Nanobody mutations against a Ciona BTB domain protein

A histidine on one of the target's helices sits between two hydrophobic side chains of the starting binder, an isoleucine from CDR1 and a phenylalanine from CDR2. The target is a BTB domain-containing protein from Ciona intestinalis, and the binder is a nanobody (VHH) of 117 residues.

Target sequence: MASSKLLSCDGHFDFIMDMLVKQRNNREYCDVTLVAEGQKFPAHRAILAASSKYFHTMFSSQMKEKFEKEIRIKEVTKVAMKQVIAFIYTNKVLLSEENIDEVLHAASLMQVQDLLALVIQYLSDEISPMNCLHYRQLGILYSLNDLISECDRCIWENFDEVSAQEKFLDIDEVEIEKLISSDELVVESEEVVYECLVGWVKHDLETRKQYFPTLFKHLRLQYVEIDYLSKYIRK

Starting nanobody: QVQLVESGGGLVQAGDSLRLSCAASGRTSSSSILGWFRQAPGKERERVASIFWSSGFTDYADSVKGRFTISRDNAKRTLYLQMNTLKPEDTAVYYCAALSFPYKIYWGQGTQVTVSS

Computed backbone of the complex, before any changes:
């Protein structure tokens, strides 16, 4: 007992993963092939299952995928699958506006938690008036509450620019009420909020006209020109 | 293009169960995540449960874990929410939601669930 020592070797795990990358590239010891959009991705079941709860469940269940050599992964693009597998083997991912939606979806579906964390970090770091409506939608869908709050702050601070975007017209009545009722809303003119609401209602008048009285009540604290409202609604 | 129609809401007593249904029509083939949301009076709309349509993976809000179960019937294109052991704080309008390509969220009109003590 007094003569034993526990020793460790820095870099051993990195070495193992470097070798596994080389083995995958040479298709050595691969026991599964993932297929996304027709493209084949040879891989090692042990590595996939260790890094992804989705694959762990798949390989440990009574599902037929447990034993199949080729597994088609629906609704994941080949671009996203390449990034997910590269991340699993190398701990690195390249994120951009062009691939972020696809990679978020794939990381979420496959439950690759460390990748999902990097994707969320990217979204938070890159919020701008040009993308905050889009990132907000992603936050709602993937239940990223902190991202939603950060997007809302960007929207409130840049309302003139953001509310003029076509994507703003896609927001439903619950979400537009949240946005325009906030005390954090910063506008150069109260008429901007009013014109935004009128434009939003007119975009789908048959459905949205019923919401106008409720939404207008929030405007009464910030904007009072009733004759202006009547003019736009009647048109 | 996607229409979502909820049903199954109503007035029940605390401890009761309800099952909500959401029938999807239109072009939902690109939808990959569906879910249930709820909005109580004076509160923000919150997620209750979600499901990845193709894989069947589910996720739940902490407040409903163990009591609610989301499920799907691919043949009927229908999403379900089984709500057991209902509490007064579950009172809300429940909305069905779906993501459709290109990344637009479609909402149902909602169904009222009221739980009296």
């Amino acid at each position: 007992m007094a003569s034993s020592k526990l020793l460790s070797c820095d870099g051993h795990f990195d070495f193992i993963m470097d070798m596994l990358v080389k083995q995958r590239n040479n298709r050595e010891y691969c026991d599964v092939t993932l297929v996304a959009e027709g493209q084949k991705f040879p891989a090692h079941r042990a590595i996939l299952a260790a890094s992804s709860k989705y694959f762990h469940t798949m390989f440990s269940s009574q599902m037929k995928e447990k034993f199949e050599k080729e597994i088609r992964i629906k609704e994941v693009t080949k671009v996203a699958m390449k990034q997910v597998i590269a991340f699993i083997y190398t701990n690195k991912v390249l994120l951009s506006e062009e691939n972020i939606d696809e990679v978020l979806h794939a990381a979420s579906l496959m439950q690759v938690q460390d990748l999902l964390a990097l994707v969320i970090q990217y979204l938070s770091d890159e919020i701008s008036p040009m993308n905050c409506l889009h990132y907000r939608q992603l936050g709602i869908l993937y239940s990223l509450n902190d991202l939603i709050s950060e997007c809302d702050r960007c929207i409130w601070e840049n309302f003139d620019e953001v509310s003029a975007q076509e994507k703003f017209l896609d927001i439903d009545e619950v979400e537009i009420e949240k946005l325009i009722s906030s005390d954090e809303l910063v506008v150069e003119s109260e008429e901007v909020v009013y014109e935004c609401l009128v434009g939003w209602v007119k975009h789908d008048l048959e459905t949205r006209k019923q919401y106008f009285p409720t939404l207008f009540k929030h405007l009464r604290l910030q904007y009072v020109e009733i004759d202006y409202l009547s003019k736009y609604i009647r048109k | 293009q996607v229409q979502l129609v909820e049903s199954g809401g109503g007035l029940v007593q605390a401890g009761d169960s309800l099952r909500l249904s959401c029938a999807a029509s239109g072009r939902t083939s690109s939808s990959s995540i569906l879910g249930w949301f709820r909005q109580a009076p004076g509160k923000e709309r919150e997620r209750v449960a979600s499901i990845f349509w193709s894989s069947g993976f589910t996720d739940y809000a902490d407040s409903v874990k163990g009591r609610f179960t989301i499920s799907r019937d691919n043949a009927k294109r229908t999403l379900y929410l089984q709500m057991n052991t209902l509490k007064p704080e579950d009172t809300a309008v429940y909305y069905c939601a779906a993501l459709s390509f290109p990344y637009k969220i479609y909402w149902g009109q909602g169904t009222q669930v009221t739980v009296s003590s």

That histidine is His105, and nearby the target's Ile140, Leu141 and Tyr142 offer a largely nonpolar patch. Residues are numbered sequentially along each chain, without an antibody numbering scheme. Every structure here is computed, and every binding outcome is a prediction from those models, with nothing measured. Each round mutates the best design so far, called the baseline.

1. True or false: Ser54→Asn with Leu99→Glu would boost the binder's affinity? False; predicted affinity goes down. In the baseline, Ser54 of CDR2 rests against the target's Glu75, and Leu99 of CDR3 against the target's Leu141. The mutant cannot be placed reliably, so its contacts are unknown. A carboxylate is plausibly a poor partner for a leucine, but this round cannot separate the two mutations. Neither is kept.

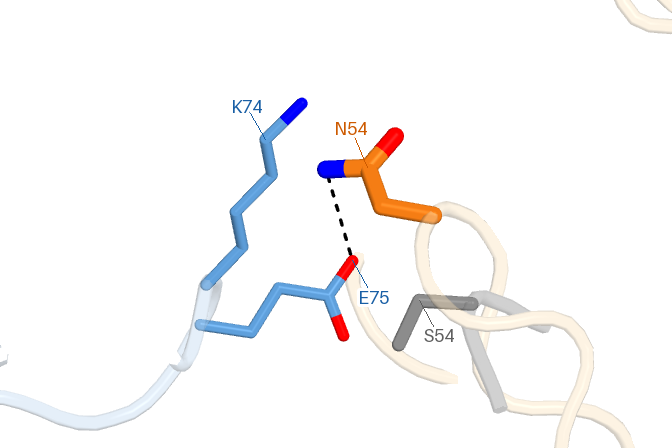
Ser54→Asn, with the old side chain in gray, the new one in orange, and the target's Lys74 and Glu75 in blue. The close-ups each come from a single predicted structure, whose polar contacts are dashed; the discussion ignores those that don't recur across predictions.

2. Does binding survive Phe52→Ile intact? No, it is predicted to weaken sharply. The CDR2 phenylalanine lies against His105, Ser108 and Leu109, on neighboring turns of a target helix, and with isoleucine there is no dependable model of the complex. A shorter, branched side chain probably cannot cover this surface as the flat ring does. Phe52 stays.

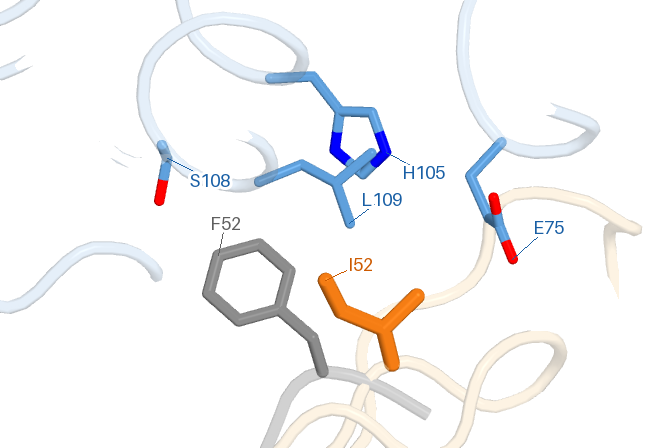
Phe52→Ile beside the target's Glu75, His105, Ser108 and Leu109.

3. What is the expected outcome of Ser54→Asn with Phe57→Leu? Binding is likely comparable to the baseline. Within CDR2, Asn54 keeps the serine's contact with the target's Glu75, while Leu57 trades the ring's contacts with the target's Tyr54 and Gln111 for Leu109. The ring therefore seems dispensable. Since Asn54 is tolerated here, Leu99→Glu becomes the likelier cause of the loss in round 1. The baseline stands.

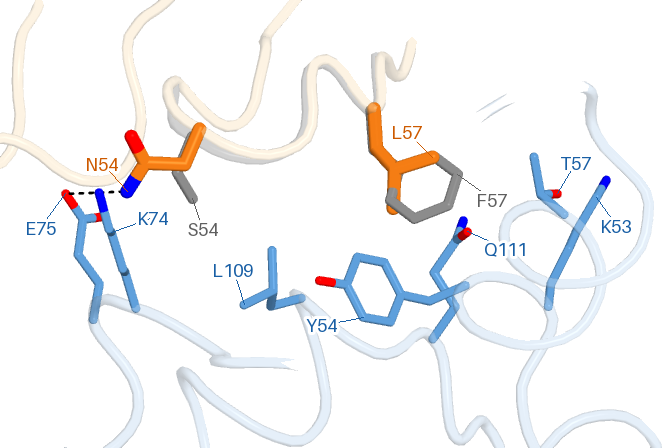
Phe57→Leu and Ser54→Asn, with target residues including Tyr54, Glu75, Leu109 and Gln111.

4. Does Ile33→Pro leave binding unchanged? No, predicted binding falls steeply. Ile33 in CDR1 nestles among the target's His105, Leu141 and Tyr142, linking two parts of the site. The proline variant has no trustworthy bound arrangement. Proline reaches less far, removes a backbone NH and restricts the loop's shape, so lost packing and a distorted loop are both possible causes. The mutation is dropped.

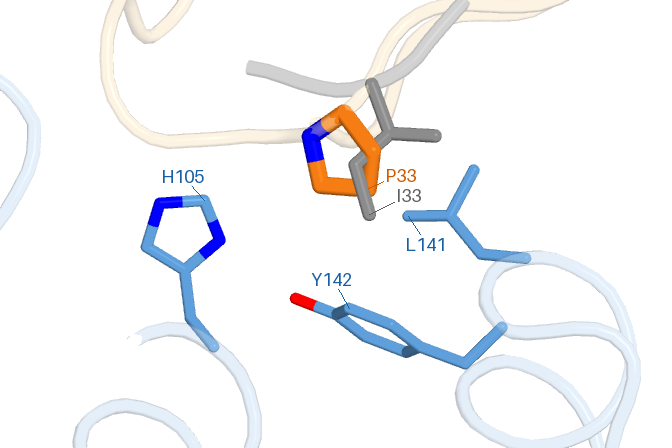
Ile33→Pro near the target's His105, Leu141 and Tyr142.

5. What would you expect Ile33→Ser to do to the strength of binding, if anything? Probably weaken it greatly, according to the prediction. The same contacts with the target's His105, Leu141 and Tyr142 are at stake, and again the mutant's position is uncertain. Serine is small and polar but has none of proline's backbone constraints, which suggests that missing hydrophobic bulk is the shared problem. Ile33 remains.

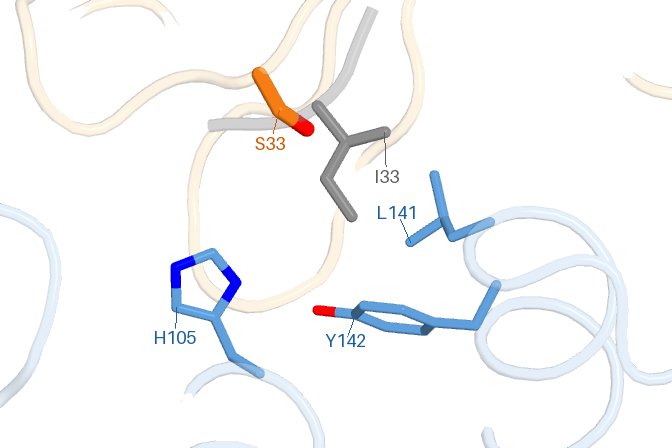
Ile33→Ser with the target's His105, Leu141 and Tyr142.

6. Does Phe57→Trp strengthen the binder's hold on the target? No, modelled binding gets weaker. Phe57 leans on the target's Tyr54 and Gln111, and the tryptophan variant yields no reliable contacts to compare. With the smaller leucine tolerated in round 3, a reasonable inference is that the double ring is too bulky for this spot. It is not carried forward.

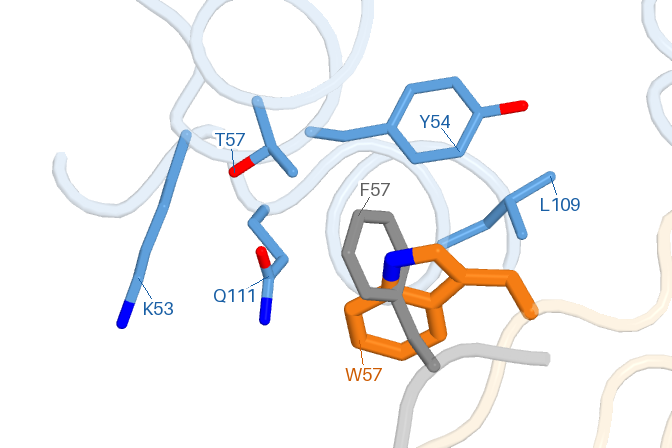
Phe57→Trp among target residues including Tyr54, Leu109 and Gln111.

7. True or false: Phe52→Met with Tyr103→Thr would raise affinity? False; computed affinity drops. Two aromatic rings go at once, one from CDR2 that covers the target's His105, Ser108 and Leu109, and one from CDR3 that meets the target's Asp101. Where the replacements sit is unresolved. Flexible methionine and short threonine may each supply less packing, though their shares of the loss are unknown. Both are discarded.

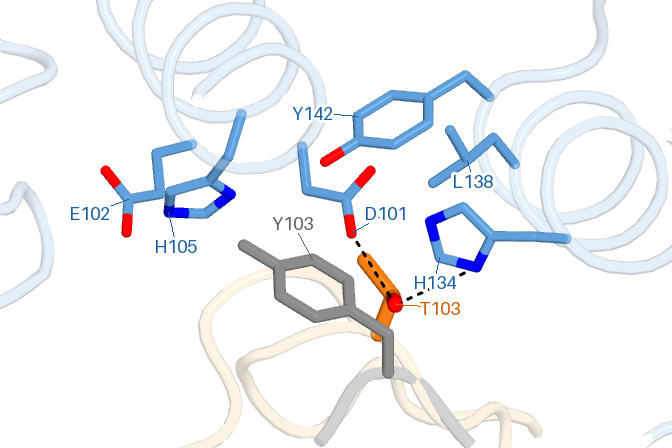
Tyr103→Thr, with target residues including Asp101, Glu102 and His105.

8. Does binding come through Ser32→Asp, Phe52→Leu and Phe57→Trp intact? No, it is predicted to be far weaker. Ser32 in CDR1 only grazes the target's Glu75 and His105, whereas Phe52 lies along the His105 helix and Phe57 meets the target's Tyr54 and Gln111. No convincing complex emerges for the mutant. Trp57 is already unfavorable alone, Leu52 removes a ring, and Asp32 might be repelled by Glu75, so all three could contribute. None is kept.

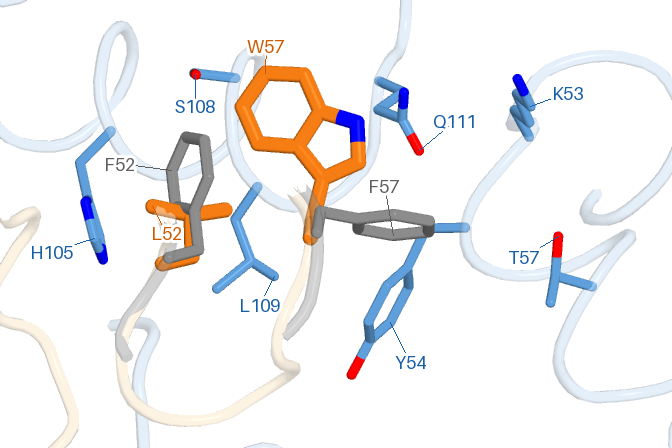
Phe52→Leu and Phe57→Trp, with target residues including Tyr54, His105, Ser108 and Leu109.

9. How should Leu99→Ile with Phe101→Ser compare with the baseline? Binding is predicted to be impaired. Both lie in CDR3, where Leu99 touches the target's Leu141 and Phe101 has no lasting target partner. The mutant's placement is too uncertain to read. Isoleucine branches closer to the backbone and may fit Leu141 less well, or the serine may alter the loop. The baseline is unchanged.

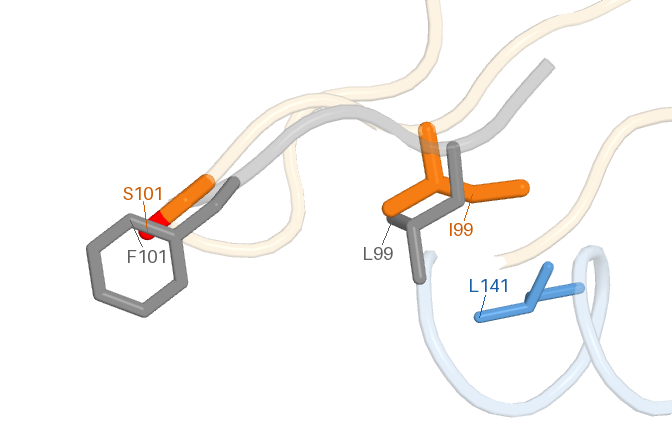
Leu99→Ile and Phe101→Ser with the target's Leu141.

10. Does Ile105→Leu leave binding unchanged? No, predicted binding rises substantially. The CDR3 isoleucine sits against the target's Gln137 and Ile140. Leucine keeps both, reaches Leu141 as well, and adds a backbone hydrogen bond to Gln137. The two side chains are the same size, so shape is the likely explanation: moving the branch outward may let the loop settle closer to the helix. Leu105 joins the baseline.

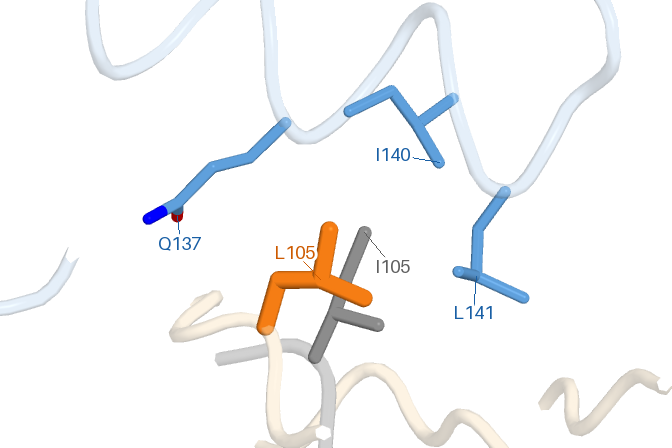
Ile105→Leu beside the target's Gln137, Ile140 and Leu141.

11. What would you expect Ile33→Pro with Ser54→Ile to do to binding? The prediction is a severe weakening. In this baseline Ile33 contacts the target's Leu141 and Tyr142, and Ser54 the target's Glu75. The double mutant finds no reliable fit. Given round 4, proline could account for the whole loss, so little is learned about Ile54. Neither is retained.

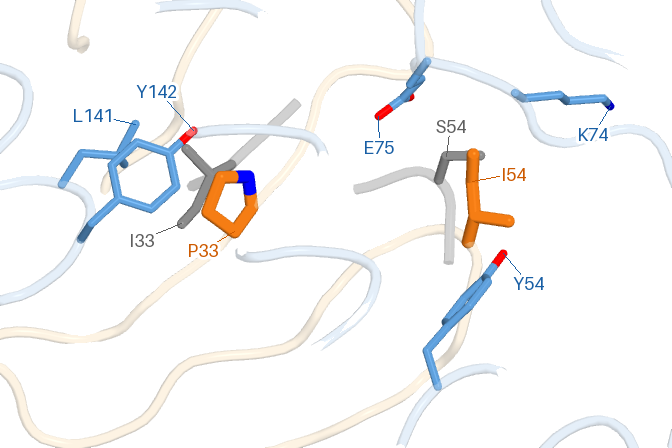
Ser54→Ile and Ile33→Pro, with target residues including Glu75, Leu141 and Tyr142.

12. Does Tyr103→Phe strengthen the binder's grip? No, computed binding gets weaker. Tyr103 here meets the target's Asp101 and His134. Without the hydroxyl, the ring meets Asp101 and Glu102, and a backbone hydrogen bond forms to the target's Gln137. Elsewhere, binder Ile33 gains contact with the target's His105 and binder Ser55 gains a backbone hydrogen bond to Glu75, but binder Leu105 loses the target's Leu141. That contact arrived with the gain in round 10, and its loss may outweigh the additions. The baseline keeps its tyrosine.

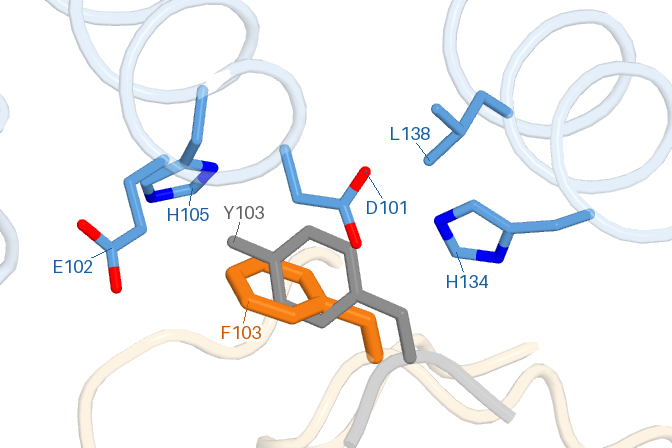
Tyr103→Phe near the target's Asp101, Glu102, His105, His134 and Leu138.

13. True or false: Ser32→Lys with Leu34→Met would boost affinity? True, predicted affinity goes up. In CDR1, Lys32 rests on the target's His105 as the baseline's serine does, and Met34, like the leucine, only brushes the target's Leu141. These contacts do not explain the gain. A positive charge may suit a site with acidic residues such as Glu75, but neither mutation is tested alone. Both enter the baseline.

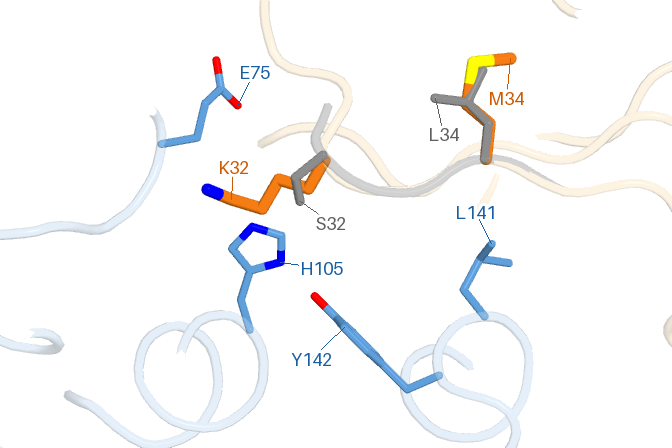
Ser32→Lys and Leu34→Met with the target's Glu75, His105, Leu141 and Tyr142.

14. Does binding survive Ile33→Leu, Phe57→Val and Tyr103→Phe intact? Yes, it is predicted to stay about level. Leu33 preserves contact with the target's Leu141 and Tyr142, consistent with a need for hydrophobic bulk there. Val57 holds the target's Tyr54 but gives up Gln111. Phe103 keeps the target's Asp101, adding His134 and a backbone hydrogen bond to Gln137, while binder Lys32 comes away from the target's His105. Gains and losses may cancel, and the baseline stays as it is.

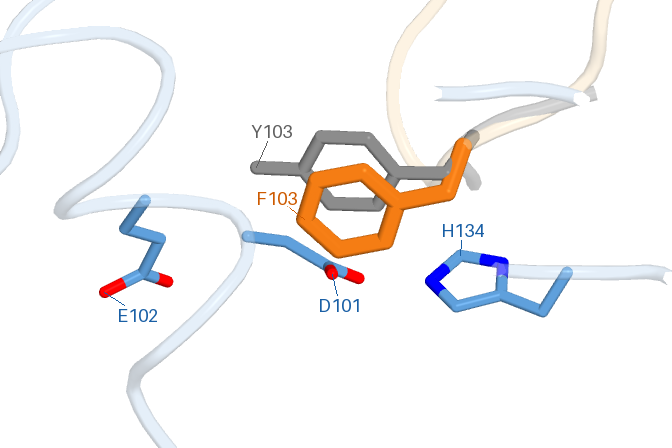
Tyr103→Phe beside the target's Asp101, Glu102 and His134.

15. What is the expected outcome of Phe57→Ile, Phe101→Ser and Tyr103→Phe together? Binding is predicted to improve on the baseline. Ile57 retains the target's Tyr54 and lets go of Gln111, and binder position 101 makes no consistent contact before or after. Where Tyr103 meets only the target's Asp101, Phe103 also lies against Glu102, His105 and Leu138, with a backbone hydrogen bond to Gln137. This broader seating could explain the gain, but Phe103 alone is unfavorable in round 12, so any benefit seems to depend on the surrounding sequence. All three are carried forward.

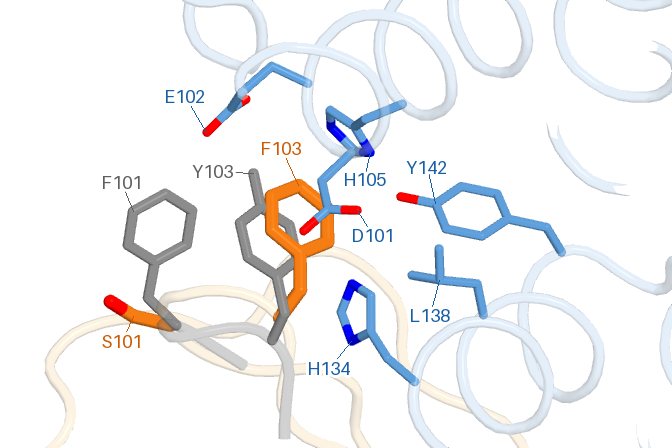
Tyr103→Phe and Phe101→Ser, with target residues including Asp101, Glu102, His105 and Leu138.

16. Does Ser54→Ile with Ser55→Ala leave binding unchanged? No, modelled binding goes down. In CDR2, Ile54 still touches the target's Glu75. Ser55 has only a glancing contact with the target's Leu109, whereas Ala55 makes a backbone hydrogen bond to Glu75. The contacts give no clear reason for the decline, though replacing two hydroxyl-bearing side chains with nonpolar ones near a carboxylate may hinder its hydration. Both serines stay.

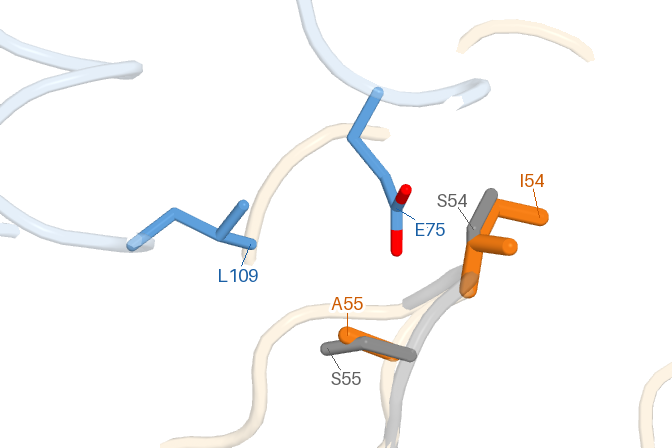
Ser55→Ala and Ser54→Ile with the target's Glu75 and Leu109.

The best design overall comes from round 15 and carries Ser32→Lys, Leu34→Met, Phe57→Ile, Phe101→Ser, Tyr103→Phe and Ile105→Leu. It is predicted to bind far better than the starting nanobody, and its interface is modelled with confidence.

Final nanobody: QVQLVESGGGLVQAGDSLRLSCAASGRTSSSKIMGWFRQAPGKERERVASIFWSSGITDYADSVKGRFTISRDNAKRTLYLQMNTLKPEDTAVYYCAALSSPFKLYWGQGTQVTVSS

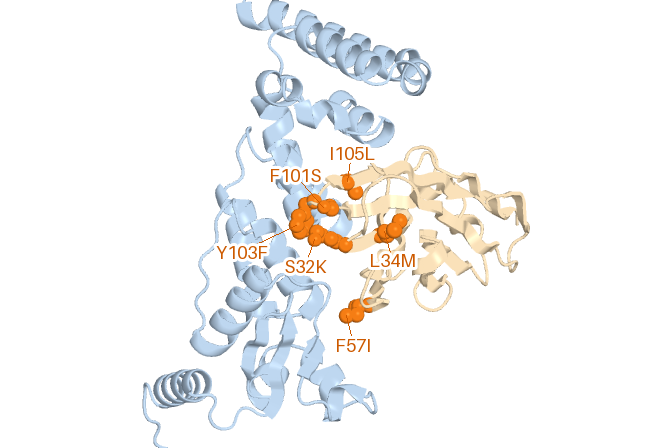
The whole final complex, with the target in pale blue, the binder in pale orange, and side chains that differ from the start as orange spheres.

What does this target want from a binder? The predictions favor well-shaped hydrophobic side chains over its Ile140, Leu141 and Tyr142. On the binder, that means leucine at 105, the only mutation to give a gain by itself, along with isoleucine or perhaps leucine at 33 and probably leucine at 99. They also favor phenylalanine at binder position 52, spread across the target's His105, Ser108 and Leu109.

The binder's framework completes the modelled interface, although no round tests it. Phe37 and Trp107 cover the target's Ile140, and Arg47 hydrogen-bonds to its Ser143. Salt bridges join binder Arg45 to the target's Asp172 and Glu175, Glu44 to its Lys178 and, from CDR3, Lys104 to its Asp170.

Other binder preferences hold only in combination: Lys32 with Met34, and Phe103 with Ile57 and Ser101. Position 57 appears to accept phenylalanine or a smaller aliphatic residue, while 54 and 55 seem best left small and polar. The predictions disfavor proline or serine at 33, losing the ring at 52, tryptophan at 57 and, less certainly, an acidic side chain at 99 facing the target's Leu141.